The starting design is a nanobody modeled against a bacterial antidote protein of the HigA family, where it sits across several helices and their neighboring loops.

Target sequence: MNDRLDNIHPGEILQEEFLLPMGISAYKLSKDLHIPQTRISQIVKGNRRITADTALRLSAYFGTSPQFWLGLQDDYDLEEQEFILEDELKTIHKEQRSF

Starting design: QVQLVESGGGLVQPGGSLRLSCAASGFTFSDYWMNWVRQPPGKGLEWVSAIFKRGKRSYYADSVEGRFTIIRDNDKKMVYLQMTSLKTEDTAVYYCARVKYLADIFFGDDIEPEGQGTQVTVSS

Backbone model:
């Protein structure tokens, strides 16, 4: 059993919330977005981040904003790093201005 | 027999706080995004907030971001909306609503309330 909640990669959102319910295959999406199918597959598997280029293509296709996809990626990246850096971040102190 | 029962509304002064509750039954709660929508007097439904099926990720309309917090408890099948710094513009009937997939929000019609809602009135 995993004691920490699994992080949510934007590829999981793409697959589970858009592609599967709409019956869109990775192949069809790759053709409709004009990008390689391997890029789609890697994103869905959580092995590739969503860049601005991909975010723009997804937003044009699904009617979302590009910021929606980039925000999901930012949330994922921050959660991964907060877990890794938890103890180190406690040693970093906000700059103090007294004078 | 899907049921969504909203509660916790009331009369509050501007700057005040309220916490709304939504009790869910009759469906697999963890399969759904849960949302708050509201209907101001004389207006249509307005989306307020959404929370991911398993928690963690929440989203807010610009008009409430920084002031409202959506929380879910999948064990108790509850959704909450913690509201602070309330404004008169927040006056509305608030409903919780379920959506199975995000695509339904972007391609589908409006999120439809299934309960009676709870009245929030912000007035000096």
């Amino acid at each position: 059993m995993n004691d920490r909640l699994d992080n949510i990669h934007p590829g999981e959102i793409l697959q589970e919330e858009f592609l599967l319910p709409m019956g869109i295959s990775a192949y069809k999406l790759s053709k409709d977005l004009h990008i390689p199918q391997t890029r789609i597959s890697q994103i869905v598997k959580g092995n590739r981040r969503i860049t601005a280029d991909t975010a723009l293509r997804l937003s044009a296709y699904f009617g979302t904003s590009p910021q929606f996809w980039l925000g999901l990626q930012d949330d994922y990246d921050l959660e991964e790093q907060e877990f890794i850096l938890e103890d180190e971040l406690k040693t970093i102190h906000k700059e103090q201005r007294s004078f | 027999q899907v049921q969504l029962v909203e509660s916790g509304g009331g009369l509050v002064q501007p700057g005040g706080s309220l916490r709304l509750s939504c009790a869910a039954s009759g469906f697999t709660f963890s399969d759904y995004w849960m949302n708050w929508v509201r209907q101001p007097p004389g207006k249509g439904l307005e989306w307020v907030s959404a929370i991911f099926k398993r928690g963690k990720r929440s989203y807010y309309a610009d008009s409430v971001e920084g002031r409202f917090t959506i929380i879910r408890d999948n064990d108790k099948k509850m959704v909450y909306l913690q509201m602070t710094s309330l404004k008169t513009e927040d006056t509305a009937v608030y409903y919780c609503a379920r959506v199975k997939y995000l695509a339904d929000i972007f391609f589908g019609d409006d999120i439809e309330p299934e309960g009676q809602g709870t009245q929030v009135t912000v007035s000096s």

Residues are numbered sequentially along each chain, without an antibody numbering scheme. Binder W33, K53 and the backbones of L102 and A103 make polar contacts with target E17. Binder Y101, L102, A103, F106 and F107 cover a largely nonpolar patch that includes target F18, P21, M22, F62 and F68. Binder F52 rests on target I8 and I13, while binder R54, K56 and R57 form salt bridges with target E12 or E79.

All structures and effects on binding are computed estimates, untested by experiment.

## Variant 1

What does W33N+F107Q do to the starting nanobody?

Result: The pair is predicted to be strongly beneficial and is carried forward. Binder W33 lay against target E17 and hydrogen-bonded to it, whereas the smaller N33 only grazes it. Binder Q107 keeps the contact with target M22 and trades packing on target F62 for a hydrogen bond to its backbone. Amides may suit these sites better than bulky rings, but neither mutation can be credited alone.

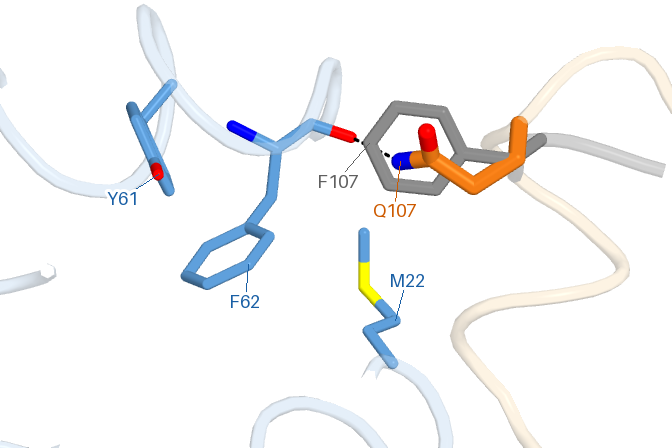
F107Q is shown near target M22, Y61 and F62, with the old side chain gray, the new one orange and target residues blue. The close-ups each come from a single predicted structure, whose polar contacts are dashed; some don't hold up in repeat predictions, and the text doesn't count them.

## Variant 2

With both mutations in place, how does L102H fare?

Result: The calculation strongly disfavors it. Binder L102 nestles against target E17, F18 and F68, and its backbone bonds to that glutamate. The histidine variant cannot be placed reliably, perhaps because a rigid, polar ring fits poorly beside two phenylalanines.

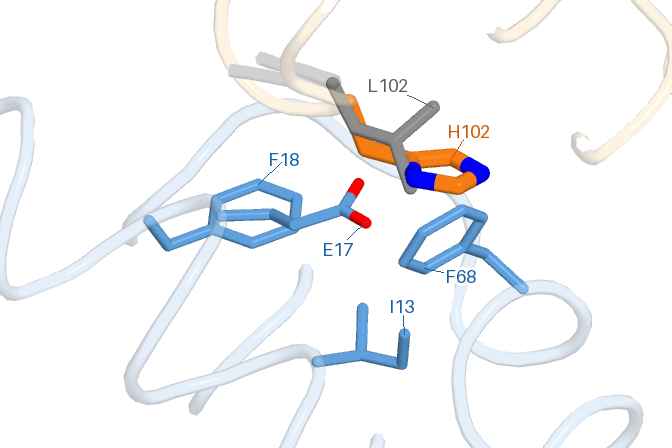
L102H is shown with target I13, E17, F18 and F68.

## Variant 3

What happens when two neighbors grow, as in L102Y+A103L?

Result: This is expected to hurt greatly. Binder L102 and A103 both hold target E17 through their backbones, with the alanine tucked against target F18 and M22. No dependable pose emerges for the variant. Larger side chains might push the loop beyond hydrogen-bonding reach, though either mutation could be responsible.

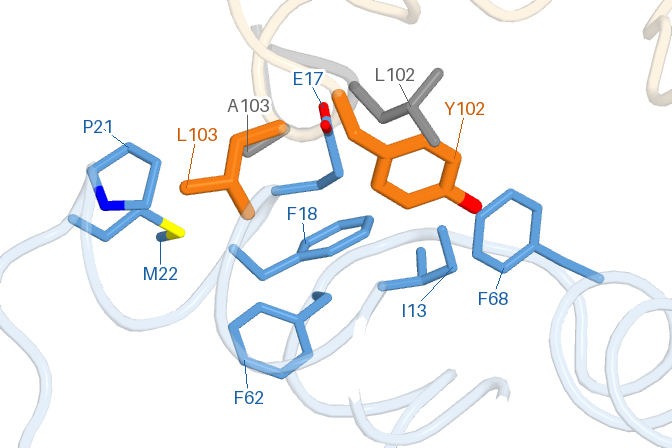
L102Y+A103L is laid onto the earlier pose, near target E17, F18, M22 and F68.

## Variant 4

How does F52Y+Y101E compare with the best design so far?

Result: It is predicted to destabilize the complex severely. Binder F52 touches target I13 and E17, and binder Y101 lies on target E17 and P21. The variant's placement is uncertain. A new carboxylate could repel target E17, or the added hydroxyl could crowd target I13.

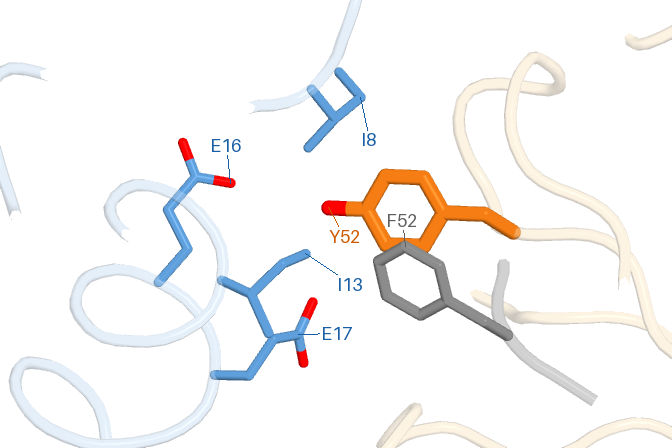
F52Y is shown with target I8, I13, E16 and E17.

## Variant 5

What is the effect of Q107V?

Result: The mutation is predicted to be neutral, and glutamine stays. Valine gives up the hydrogen bond to the backbone of target F62 but packs against that residue and target M22. Nonpolar contact plausibly makes up for the lost bond.

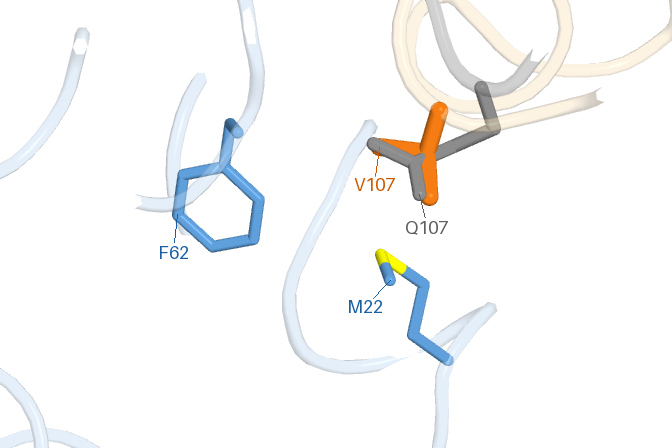
Q107V appears beside target M22 and F62.

## Variant 6

How does the complex respond to F52K+Y101F?

Result: The combination is strongly disfavored by the calculation. The model settles on no convincing arrangement, so the new contacts are unknown. Lysine brings a charge where binder F52 met the nonpolar target I13, which seems more disruptive than removing a hydroxyl from the ring over target P21, but this pair cannot separate the two.

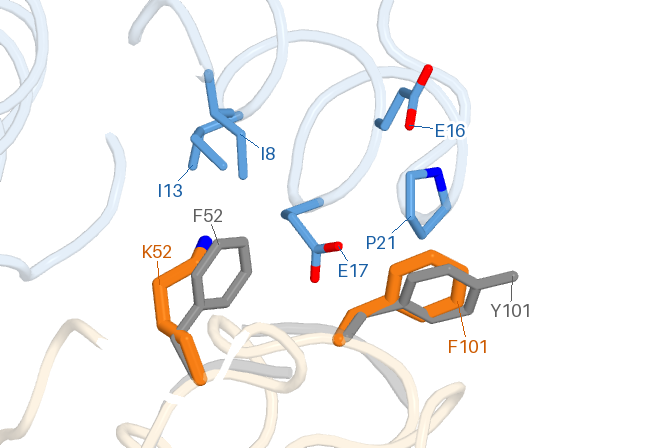
F52K+Y101F is overlaid on the earlier pose, with target I8, I13, E17 and P21.

## Variant 7

What follows from exchanging two arginines for rings in R54Y+R57H?

Result: The pair is expected to hurt and is not kept. Binder Y54 still touches target I8 but loses the arginine's salt bridges to target E12 and E16. At binder position 57, histidine stays against target L72 and replaces a salt bridge to target D75 with a hydrogen bond. Lost charge pairing may account for the cost, although this variant alone does not say where.

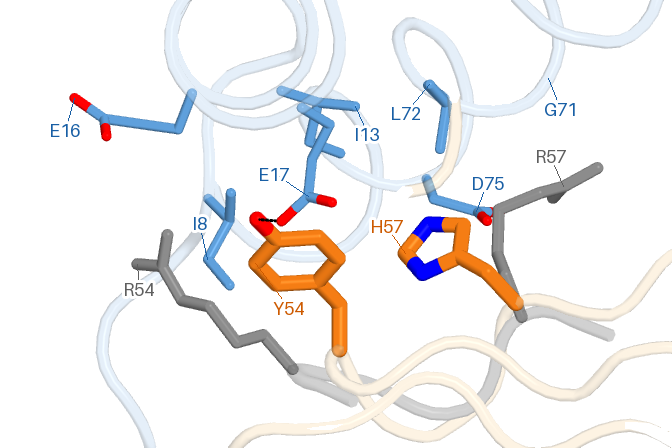
R54Y+R57H is shown with target I8, E16, L72 and D75.

## Variant 8

What does a positive charge do in Y101K?

Result: It is predicted to be highly deleterious. The ring of binder Y101 covers target E17 and P21, and with lysine no reliable binding mode is found. Although an acid is close by, the site appears to prefer a broad ring that can lie against proline.

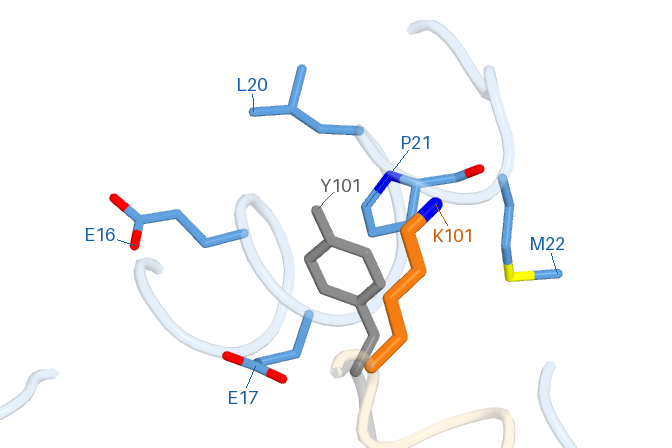
Y101K is laid onto the earlier pose, near target E16, E17 and P21.

## Variant 9

How does the smaller side chain of F106S fare?

Result: The calculation disfavors it. Binder F106 spans target F18, G63, T64 and F68, while serine offers only a hydrogen bond to the backbone of target F62. That bond probably cannot repay the loss of aromatic packing.

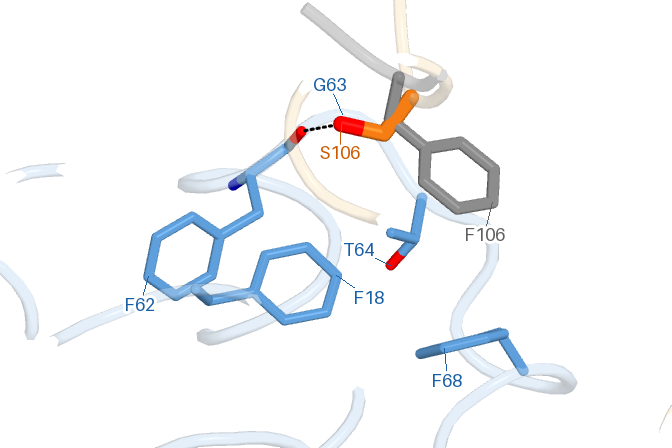
F106S is shown among target F18, F62, G63, T64 and F68.

## Variant 10

What is the outcome of F106K+Q107M?

Result: A large destabilization is predicted. Binder K106 merely brushes target G63, leaving the aromatic patch the phenylalanine covered. Binder M107 finds no lasting partner, so the glutamine's contacts with target M22 and F62 disappear too. This stretch of the loop seems to lose its hold.

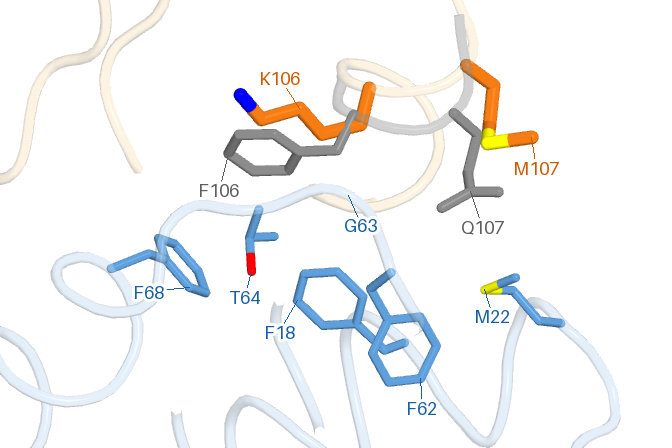
F106K+Q107M appears with target F18, M22, F62, G63 and F68.

## Variant 11

What does R57H do on its own?

Result: It is predicted to stabilize the complex and joins the best design so far. Binder R57 touched target G71 and L72 and formed a salt bridge with target D75. Histidine lies against target L72 and D75 and hydrogen-bonds to the aspartate, while binder F52 gains contact with target I8. A compact polar ring may fit here better than a long, flexible chain. By comparison, R54Y is the likely liability in variant 7.

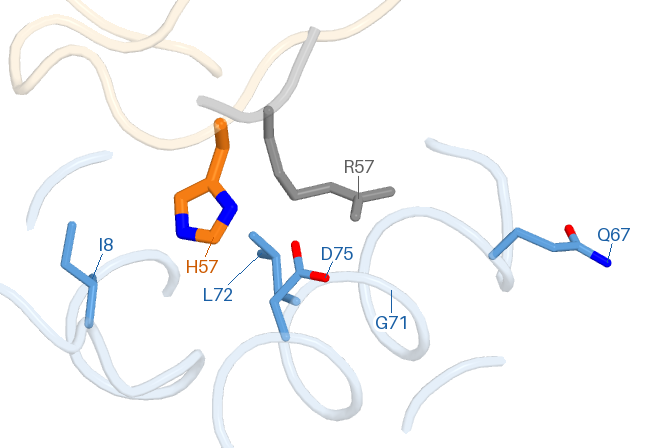
R57H is shown with target I8, G71, L72 and D75.

## Variant 12

With H57 in the binder, how does N33Y+R54F perform?

Result: The pair is expected to hurt substantially. In the best design so far, binder N33 hydrogen-bonds to target E17 and binder R54 pairs with target E12. The variant yields no trustworthy pose. Phenylalanine cannot form a salt bridge and tyrosine may be too bulky, but their shares are unresolved.

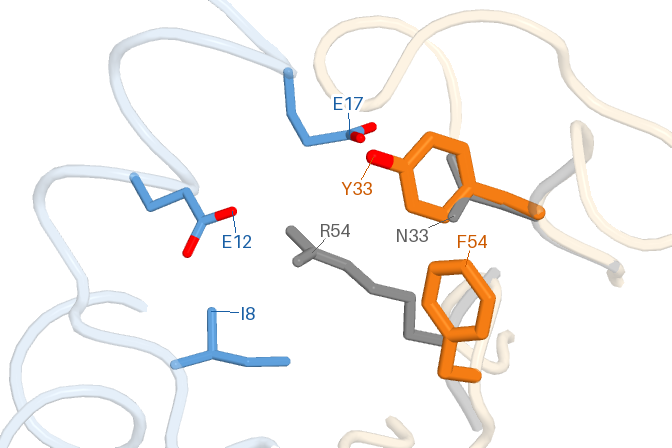
N33Y+R54F is overlaid on the earlier pose, beside target I8, E12 and E17.

## Variant 13

What comes of the ring exchanges in H57Y+Y101F?

Result: The calculation shows no clear preference, so neither is adopted. Binder Y57 keeps the packing on target L72 and D75 without the hydrogen bond, and binder F101 still covers target E17 and P21. Unless the effects cancel, neither that bond nor the hydroxyl of binder Y101 appears essential.

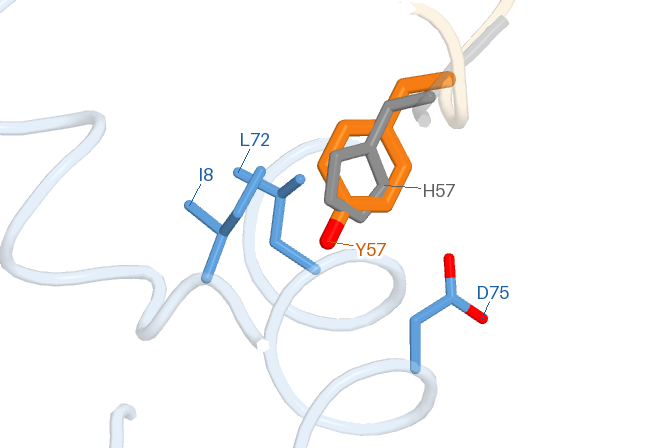
H57Y is shown near target I8, L72 and D75.

## Variant 14

How does F52V affect the complex?

Result: It is predicted to be very deleterious. Binder F52 reaches target I8, I13 and E17, whereas valine makes no consistent contact. Being hydrophobic is apparently not enough without the ring's reach. Together with variant 13, this also casts suspicion on F52K in variant 6.

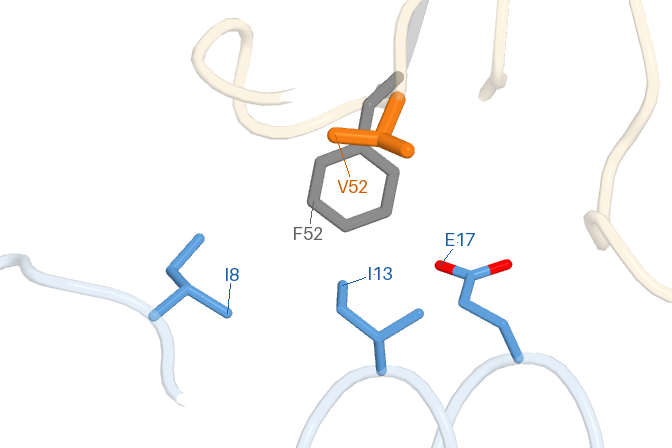
F52V appears with target I8, I13 and E17.

## Variant 15

What happens when G55I adds a side chain?

Result: The mutation is expected to hurt. Binder G55 has no regular partner, and isoleucine reaches target L72. However, binder F52 trades target I8 and E17 for target F68, and binder N33 loses its hydrogen bond to target E17. Glycine may permit a loop shape that keeps these other contacts aligned.

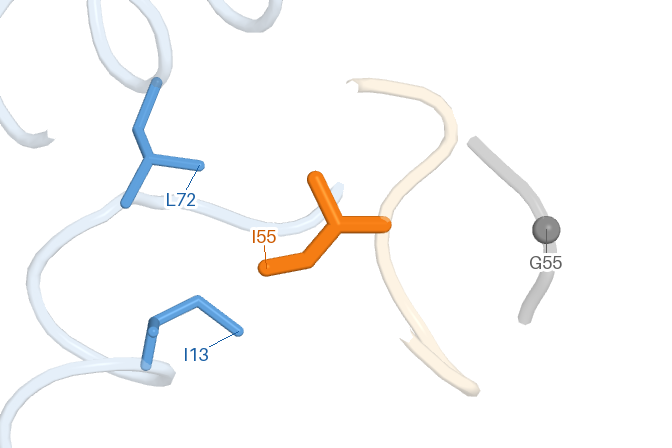
G55I is shown near target I13 and L72, with the old binder laid onto the new pose.

## Variant 16

Where does Y59F+Y101I stand against the best design so far?

Result: The calculation heavily disfavors it. Binder F59 keeps the tyrosine's contact with target F68 and adds target L72, while binder I101 still touches target E17 and P21. The hydrogen bond from binder N33 to target E17 is lost, but the contacts do not fully explain so large an effect.

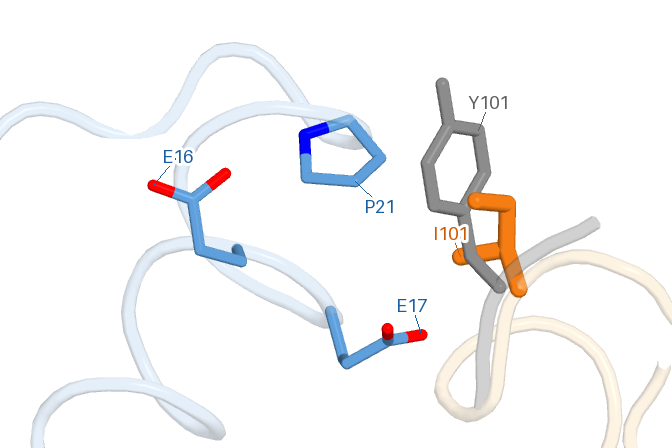
Y101I is shown with target E16, E17 and P21.

## Variant 17

What is the effect of swapping isomers in L102I?

Result: It is predicted to destabilize the complex. Isoleucine retains the backbone bond to target E17 and the packing on target E17 and F18, and also touches target F68. Elsewhere, binder Y59 gains a hydrogen bond to target S65, and binder F52 leaves target I8 and E17 for target F68 and L72. Branching nearer the backbone may disturb the fit, though the contacts give no clear cause.

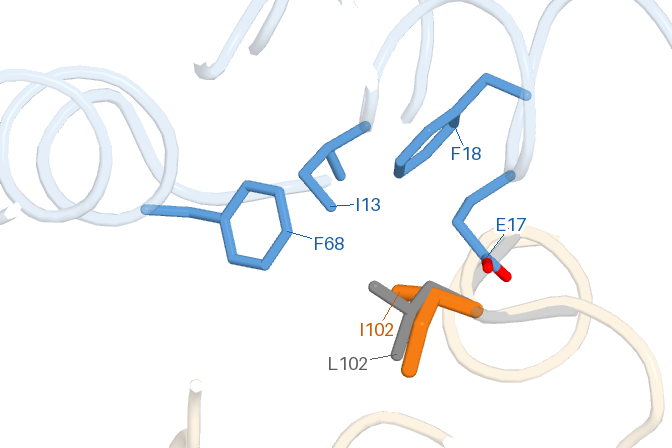
L102I appears among target I13, E17, F18 and F68.

## Variant 18

How does H57F fare?

Result: It is expected to hurt severely. The pose shifts, and binder F57 lies on target I8 and E16, away from the histidine's partners, target L72 and D75. Target E17 also loses its hydrogen bond with binder N33 and its contact with binder Y101. Since tyrosine is tolerated in variant 13, a ring beside the aspartate may need a polar group.

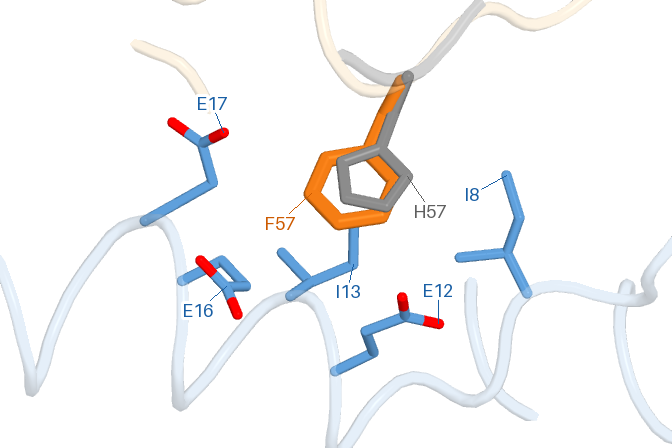
H57F is shown near target I8, E16 and E17, with the old binder laid onto the new pose.

## The design and its target

The best design overall is variant 11, carrying W33N+R57H+F107Q. The calculation strongly favors it over the start, with moderate confidence in the modeled interface.

Final design: QVQLVESGGGLVQPGGSLRLSCAASGFTFSDYNMNWVRQPPGKGLEWVSAIFKRGKHSYYADSVEGRFTIIRDNDKKMVYLQMTSLKTEDTAVYYCARVKYLADIFQGDDIEPEGQGTQVTVSS

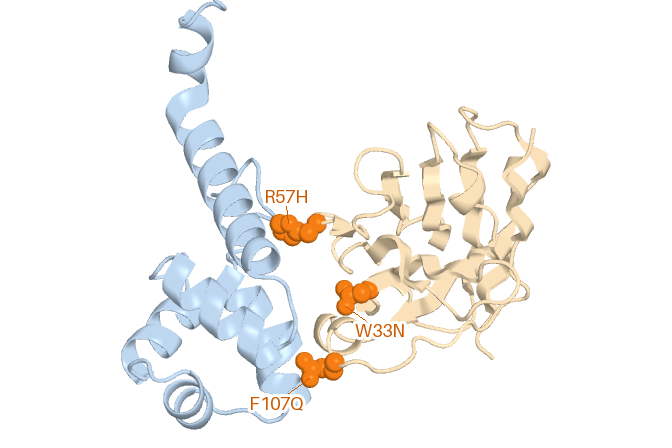
The whole final complex is shown with the target pale blue, the binder pale orange and the side chains changed by W33N+R57H+F107Q as orange spheres.

The predictions favor a binder that surrounds target E17 with polar partners: binder N33, K53 and the backbones of L102 and A103. Around these, they favor closely fitted packing, with binder F52 on target I8 and I13, leucine and alanine at binder 102 and 103 against target F18, an aromatic ring at binder 101 over target P21, and binder F106 across target F18 and F68.

Among the other acids, the favored design pairs binder R54 with target E12 and binder K56 with target E79, and places a polar ring such as histidine at binder 57 beside target D75. Binder 107 accepts glutamine or valine, while glycine is preferred to isoleucine at binder 55. The predictions argue against shrinking binder F52 or F106, reshaping L102, putting charges in place of the packing rings, removing the charge of R54, or using a wholly nonpolar ring at position 57.